The target is the biotin carboxyl carrier protein of bacterial acetyl-CoA carboxylase, the subunit that ferries biotin between the enzyme's active sites. The binding site spans strands and loops, mixing hydrophobic side chains with acidic ones.

Target sequence: MEMEQLREIIKLLKDEGLTEITLSDGDERITVKREVGTTVVAPAATNAPASGPTAPPEEPGTFSLAAPLVGTLFRRLTPEDDPFVSPGDIVSAGDTVCIIEAMKVMNEIKAETSGRVRRVLVEDGDAVEFGQALIVFEAL

Starting minibinder, 77 residues: NRELRRAKRLLERLKDYPVESVELVKRLMRKRFEKKIAKAEAAGSKAGRRRARELRRTLKIVMRLFEKLIREKRANQ

Nothing here has been measured at the bench: the structures and all effects on binding are computed.

At the start, the binder's second helix lies against the target's Leu77, Phe84, Ile99 and Met106. Its first helix reaches target Thr78 and Glu80, and the loop between the helices meets target Glu101 and Lys104. Each round makes substitutions in the best binder so far, called the baseline.

Round 1 combines Arg6Leu, Leu24Pro and Leu28Phe, and the binder shows a large loss of predicted affinity against the baseline. No reliable complex emerges. Leu24 had rested on target Met106 and Glu108, and proline probably disrupts its helix, though the other substitutions may share the blame.

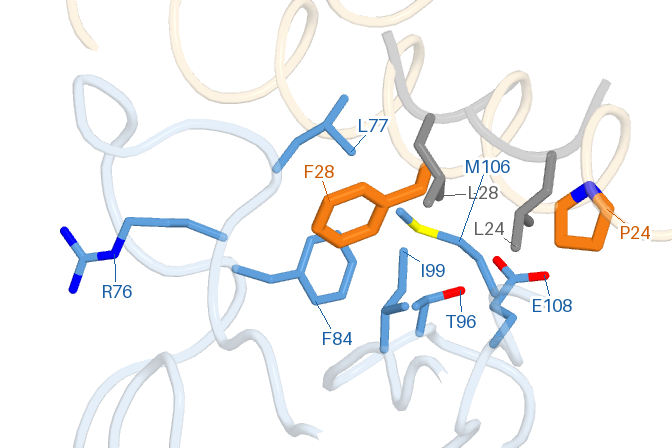
Leu28Phe and Leu24Pro near target Leu77, Phe84 and Met106, with old side chains gray, new ones orange and target residues blue. Each close-up shows one of several predicted models, with close polar atoms joined by dashes; the description keeps to bonds found in a majority of the models.

Round 2 tries Pro18Ala, Leu24Arg and Lys36Tyr, and modelled affinity is much lower, with the binder's placement uncertain. The original residues touched target Lys104, Met106 and Asp81, respectively. Putting a charge against hydrophobic Met106 is one plausible cost, and giving up the Asp81 salt bridge is another.

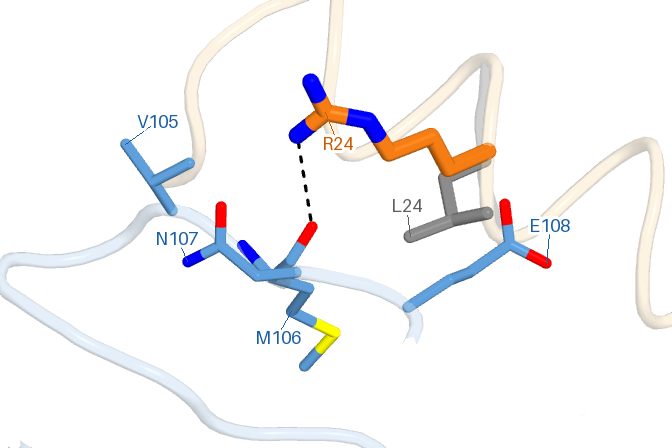
Leu24Arg beside target Met106 and Glu108.

Round 3 makes Tyr17Phe, with little predicted consequence for complex formation. The ring still lies against target Glu101, Lys104 and Met106, so the hydroxyl's hydrogen bond to Glu101 seems dispensable. With no clear gain, tyrosine stays.

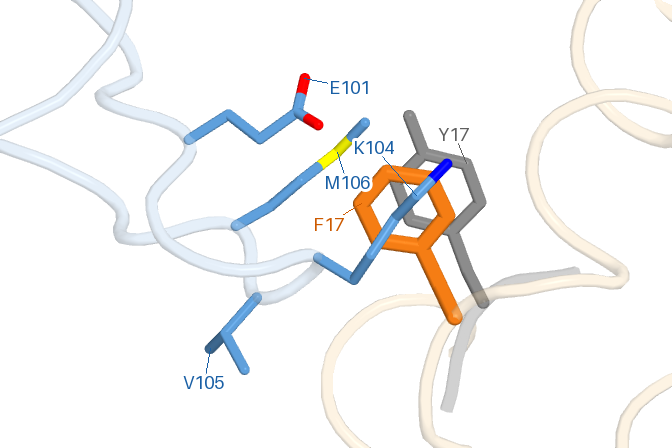
Tyr17Phe among target Glu101, Lys104 and Met106.

In round 4, the Arg9Ala and Glu34Leu variant roughly keeps its predicted affinity and is not adopted. Arg9's salt bridge to target Glu80 disappears, suggesting that it contributes little. Position 34 has no lasting contact with the target in either form.

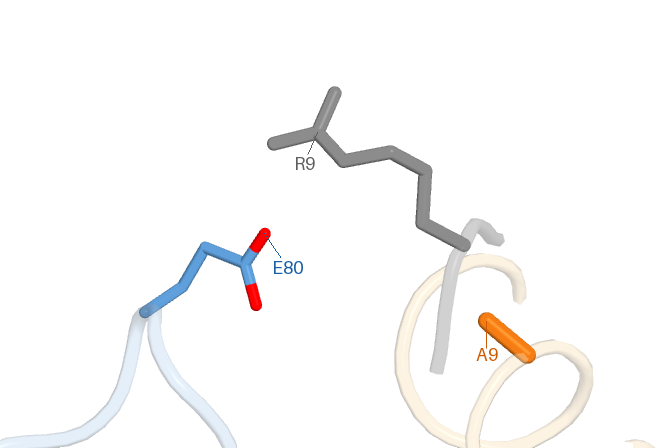
Arg9Ala opposite target Glu80.

In round 5, Ser21Tyr appears to impair modelled binding severely. Serine had nestled against target Met106 and hydrogen-bonded to the backbone of Lys104 and Met106. So close an approach probably leaves no room for a ring, and the variant finds no convincing fit.

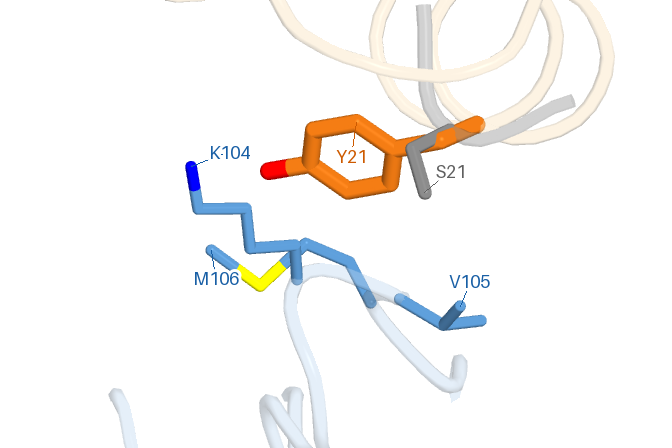
Ser21Tyr beside target Lys104, Val105 and Met106.

Round 6 brings Tyr17Trp, Ser21Trp and Met29Phe, and the binder shows a steep drop in predicted affinity, with no dependable placement. Contacts with target Glu101, Met106 and Leu77 are all at stake. Crowding at position 21 would agree with round 5, but is not isolated here.

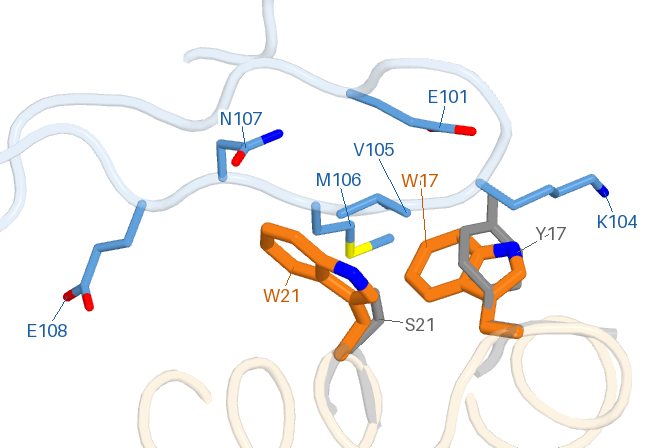
Ser21Trp and Tyr17Trp, laid onto the earlier design's pose, near target Glu101, Lys104 and Met106.

With Leu28Glu and Met29Lys in round 7, computed affinity is far below the baseline's, and the geometry is unresolved. Leu28 had sat among target Leu77, Phe84, Thr96 and Ile99, with Met29 also on Leu77. This largely nonpolar patch probably cannot repay the cost of stripping water from charged groups.

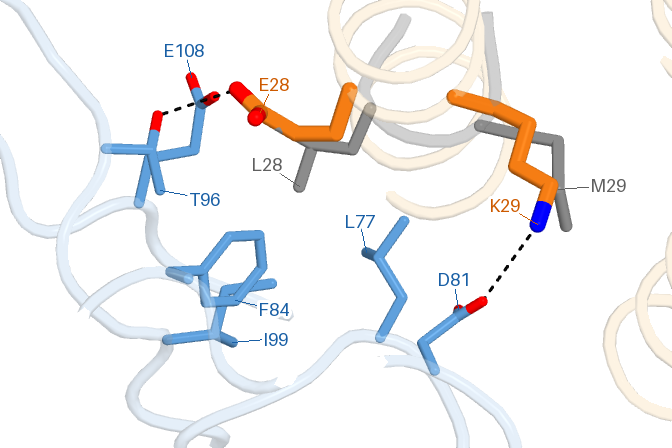
Leu28Glu and Met29Lys facing target Leu77, Phe84 and Ile99.

Round 8 pairs Leu28Lys with Arg32Gln, and the predicted consequence is a large loss of binding. Lysine gains a hydrogen bond to target Thr96 and a salt bridge to Glu108, but leaves Phe84 and Ile99. Glutamine gives up the salt bridge to target Asp81. The new polar contacts seem a poor trade for hydrophobic packing.

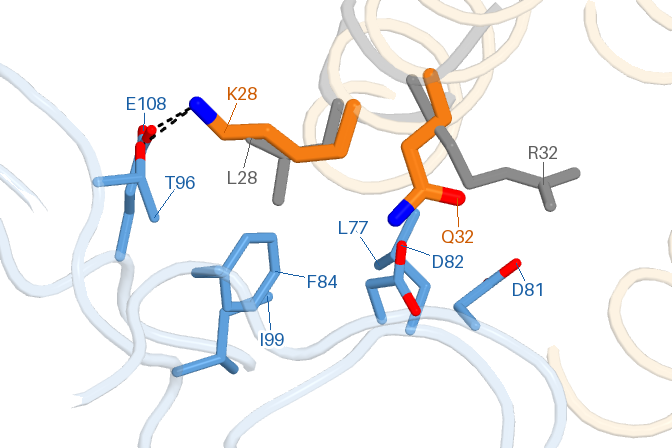
Leu28Lys and Arg32Gln with target Asp81, Phe84, Thr96 and Glu108.

In round 9, the Leu28Met variant loses predicted affinity. Methionine still reaches target Leu77, Phe84 and Ile99, but no longer Thr96. Shape seems to matter as well as hydrophobicity, with branched leucine fitting better than a flexible, unbranched chain.

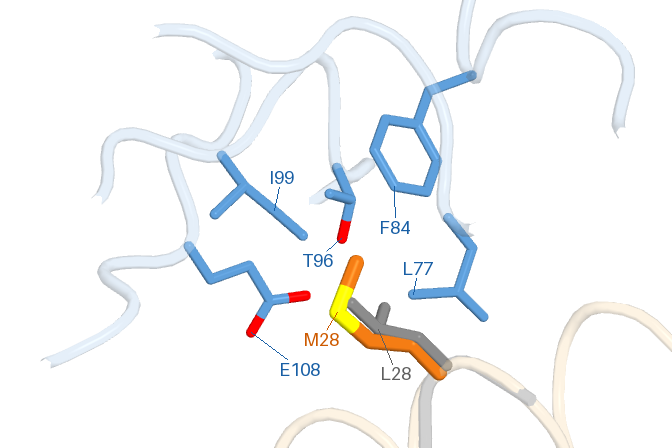
Leu28Met among target Leu77, Phe84, Thr96 and Ile99.

In round 10, Leu28Phe and Arg32Leu are predicted to impair binding greatly, leaving no trustworthy structure. The ring may be too bulky for leucine's niche, and Arg32's salt bridge to target Asp81 is no longer possible. The starting design remains the baseline.

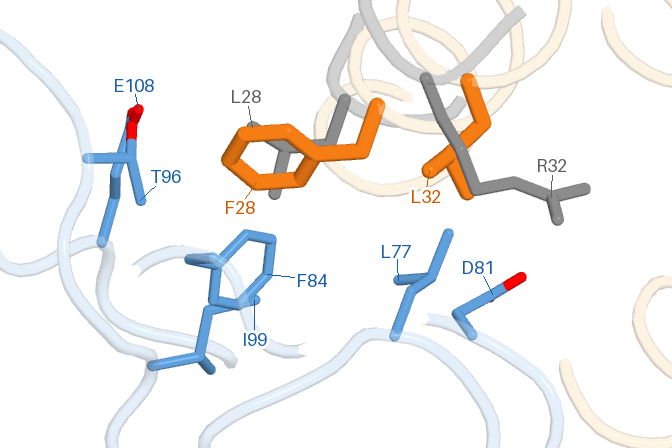
Leu28Phe and Arg32Leu near target Asp81, Phe84 and Ile99.

Round 11 introduces Arg6Ala and Lys60Arg, and the binder shows a gain in predicted affinity. Arg6 had touched only target Glu80, whereas alanine meets Thr78 too, perhaps letting the first helix settle closer. Position 60, on the third helix, makes no persistent target contact, but its share cannot be separated. Both substitutions join the baseline.

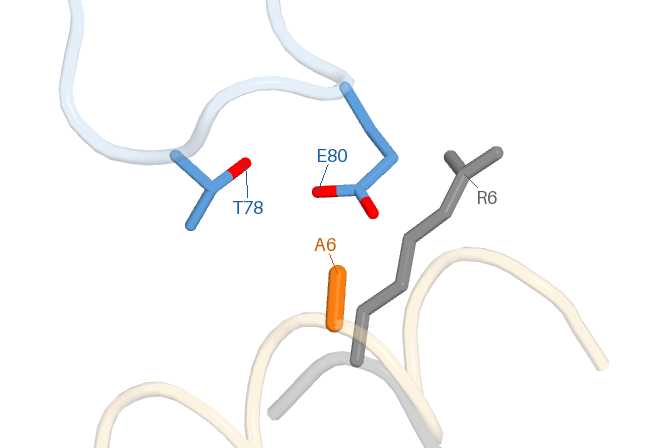
Arg6Ala beside target Thr78 and Glu80.

With Arg32Val in round 12, modelled affinity is higher, and valine is kept. It stays against target Asp81 while giving up the salt bridge there and a hydrogen bond to the Asp82 backbone. Meanwhile, binder Arg2 replaces Arg9 as the partner of target Glu80. A compact side chain may let the helices sit more comfortably around this loop.

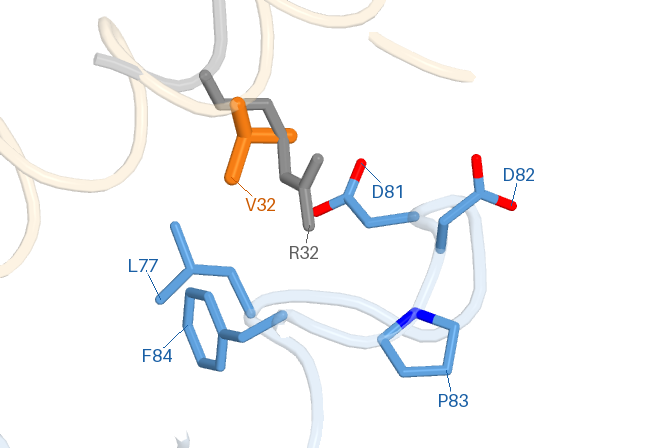
Arg32Val near target Asp81, Asp82 and Phe84.

Round 13 makes Leu10Arg, Arg13Glu and Arg27Glu, and the computed result is a heavy loss of binding. The charge reversals remove salt bridges to target Glu101 and Glu108. Position 10 trades packing against target Thr78 for a hydrogen bond to the Leu77 backbone. Acidic residues probably suit this acidic surface poorly, though any of the three could contribute.

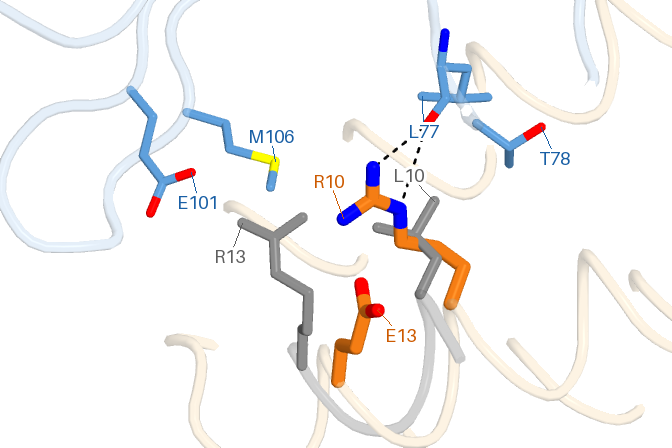
Leu10Arg and Arg13Glu with target Leu77, Thr78 and Glu101.

In round 14, the Glu3Arg and Met29Tyr variant loses predicted affinity and is set aside. Arg3 adds a hydrogen bond to the backbone of target Glu80, and tyrosine rests on target Leu77 as methionine did. Binder Val32 gains target Phe84, while binder Lys36 leaves target Asp81. These contacts do not readily explain the decline.

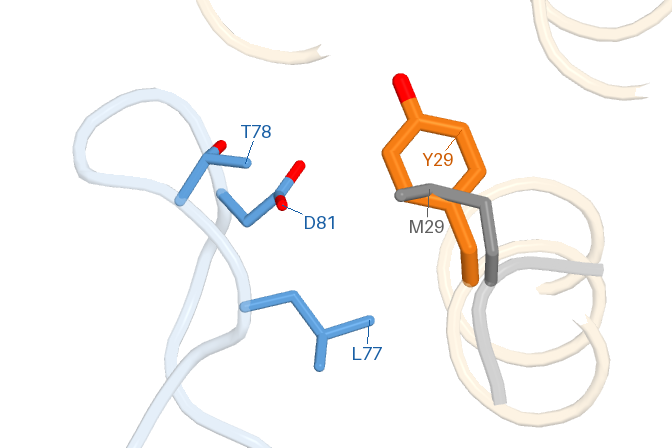
Met29Tyr near target Leu77, Thr78 and Asp81.

In round 15, Glu3Arg, Met29Tyr and Phe33Gln appear to improve modelled binding, and all three enter the baseline. Only Phe33Gln distinguishes this variant from the previous one, so it earns the credit in this setting. Phenylalanine had no stable target contact, whereas glutamine hydrogen-bonds to target Asp81. Binder Arg3 and Lys36 also form salt bridges to target Asp81 and Asp82, respectively, suggesting a polar network around the acidic loop.

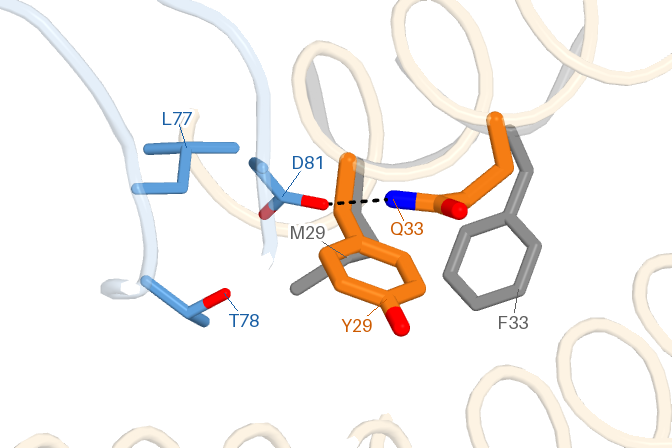
Met29Tyr and Phe33Gln near target Leu77, Thr78 and Asp81.

Round 16 tests Ala6Ser and Val32Ile, and the binder shows a loss of predicted affinity, so neither is kept. Serine hydrogen-bonds to target Glu80, and isoleucine adds contact with target Leu77. The added contacts do not account for the loss, although slightly larger side chains might disturb a close fit.

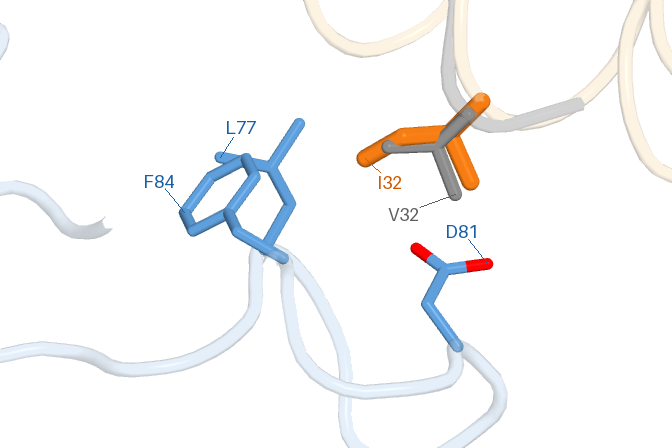
Val32Ile among target Leu77, Asp81 and Phe84.

With Arg2His and Ala7Glu in round 17, expected affinity is lower than the baseline's. Histidine loses the contact with target Glu80, and glutamate brings a negative charge near target Asp81. Repulsion may explain why binder Arg3 also loses its salt bridge there.

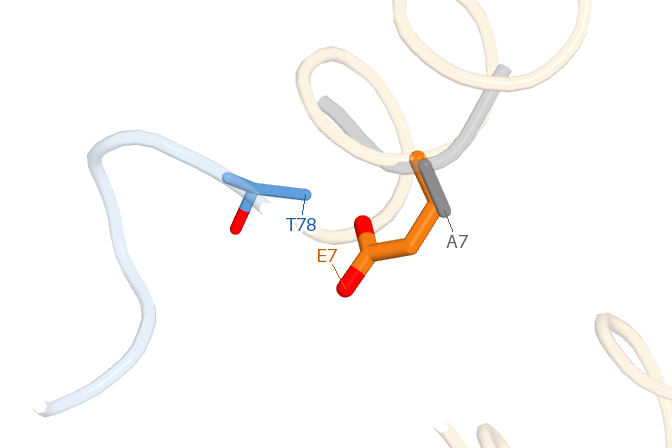
Ala7Glu beside target Thr78.

The best design is therefore the one from round 15, carrying Glu3Arg, Arg6Ala, Met29Tyr, Arg32Val, Phe33Gln and Lys60Arg. It is predicted to bind far better than the starting design, and its interface is modelled with confidence.

Final sequence: NRRLRAAKRLLERLKDYPVESVELVKRLYRKVQEKKIAKAEAAGSKAGRRRARELRRTLRIVMRLFEKLIREKRANQ

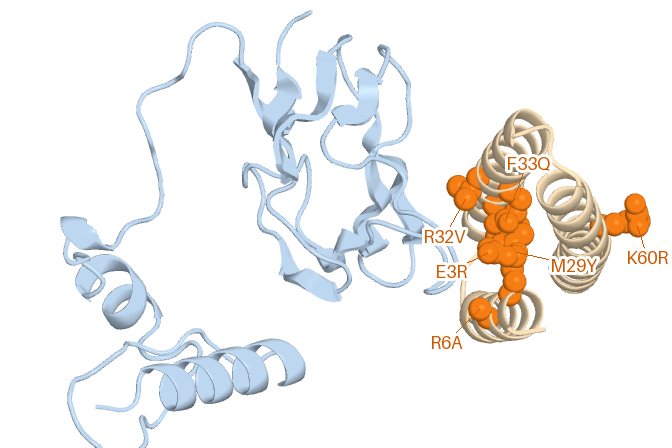
The whole final complex, with the target pale blue, the binder pale orange and side chains that differ from the start as orange spheres.

Against this target, the predictions favor a closely fitted hydrophobic center. Binder Leu28 covers target Phe84, Thr96 and Ile99, Leu24 lies on target Met106, and Leu10 and Tyr29 meet target Leu77. Nearby, they favor a small serine at binder position 21, bonded to the target backbone, and accept either tyrosine or phenylalanine at 17.

Around the target's acidic loop, Glu80 to Asp82, the favored binder combines compact Ala6 and Val32 with hydrogen-bonding Gln33 and positive Arg3 and Lys36. Binder Arg27 supplies another positive charge opposite target Glu108. The predictions argue against bulk at 21 and against replacing Leu28. Less directly, since these came in combinations, they also discourage proline in the second helix, charges in the hydrophobic center and acidic side chains facing the target's own.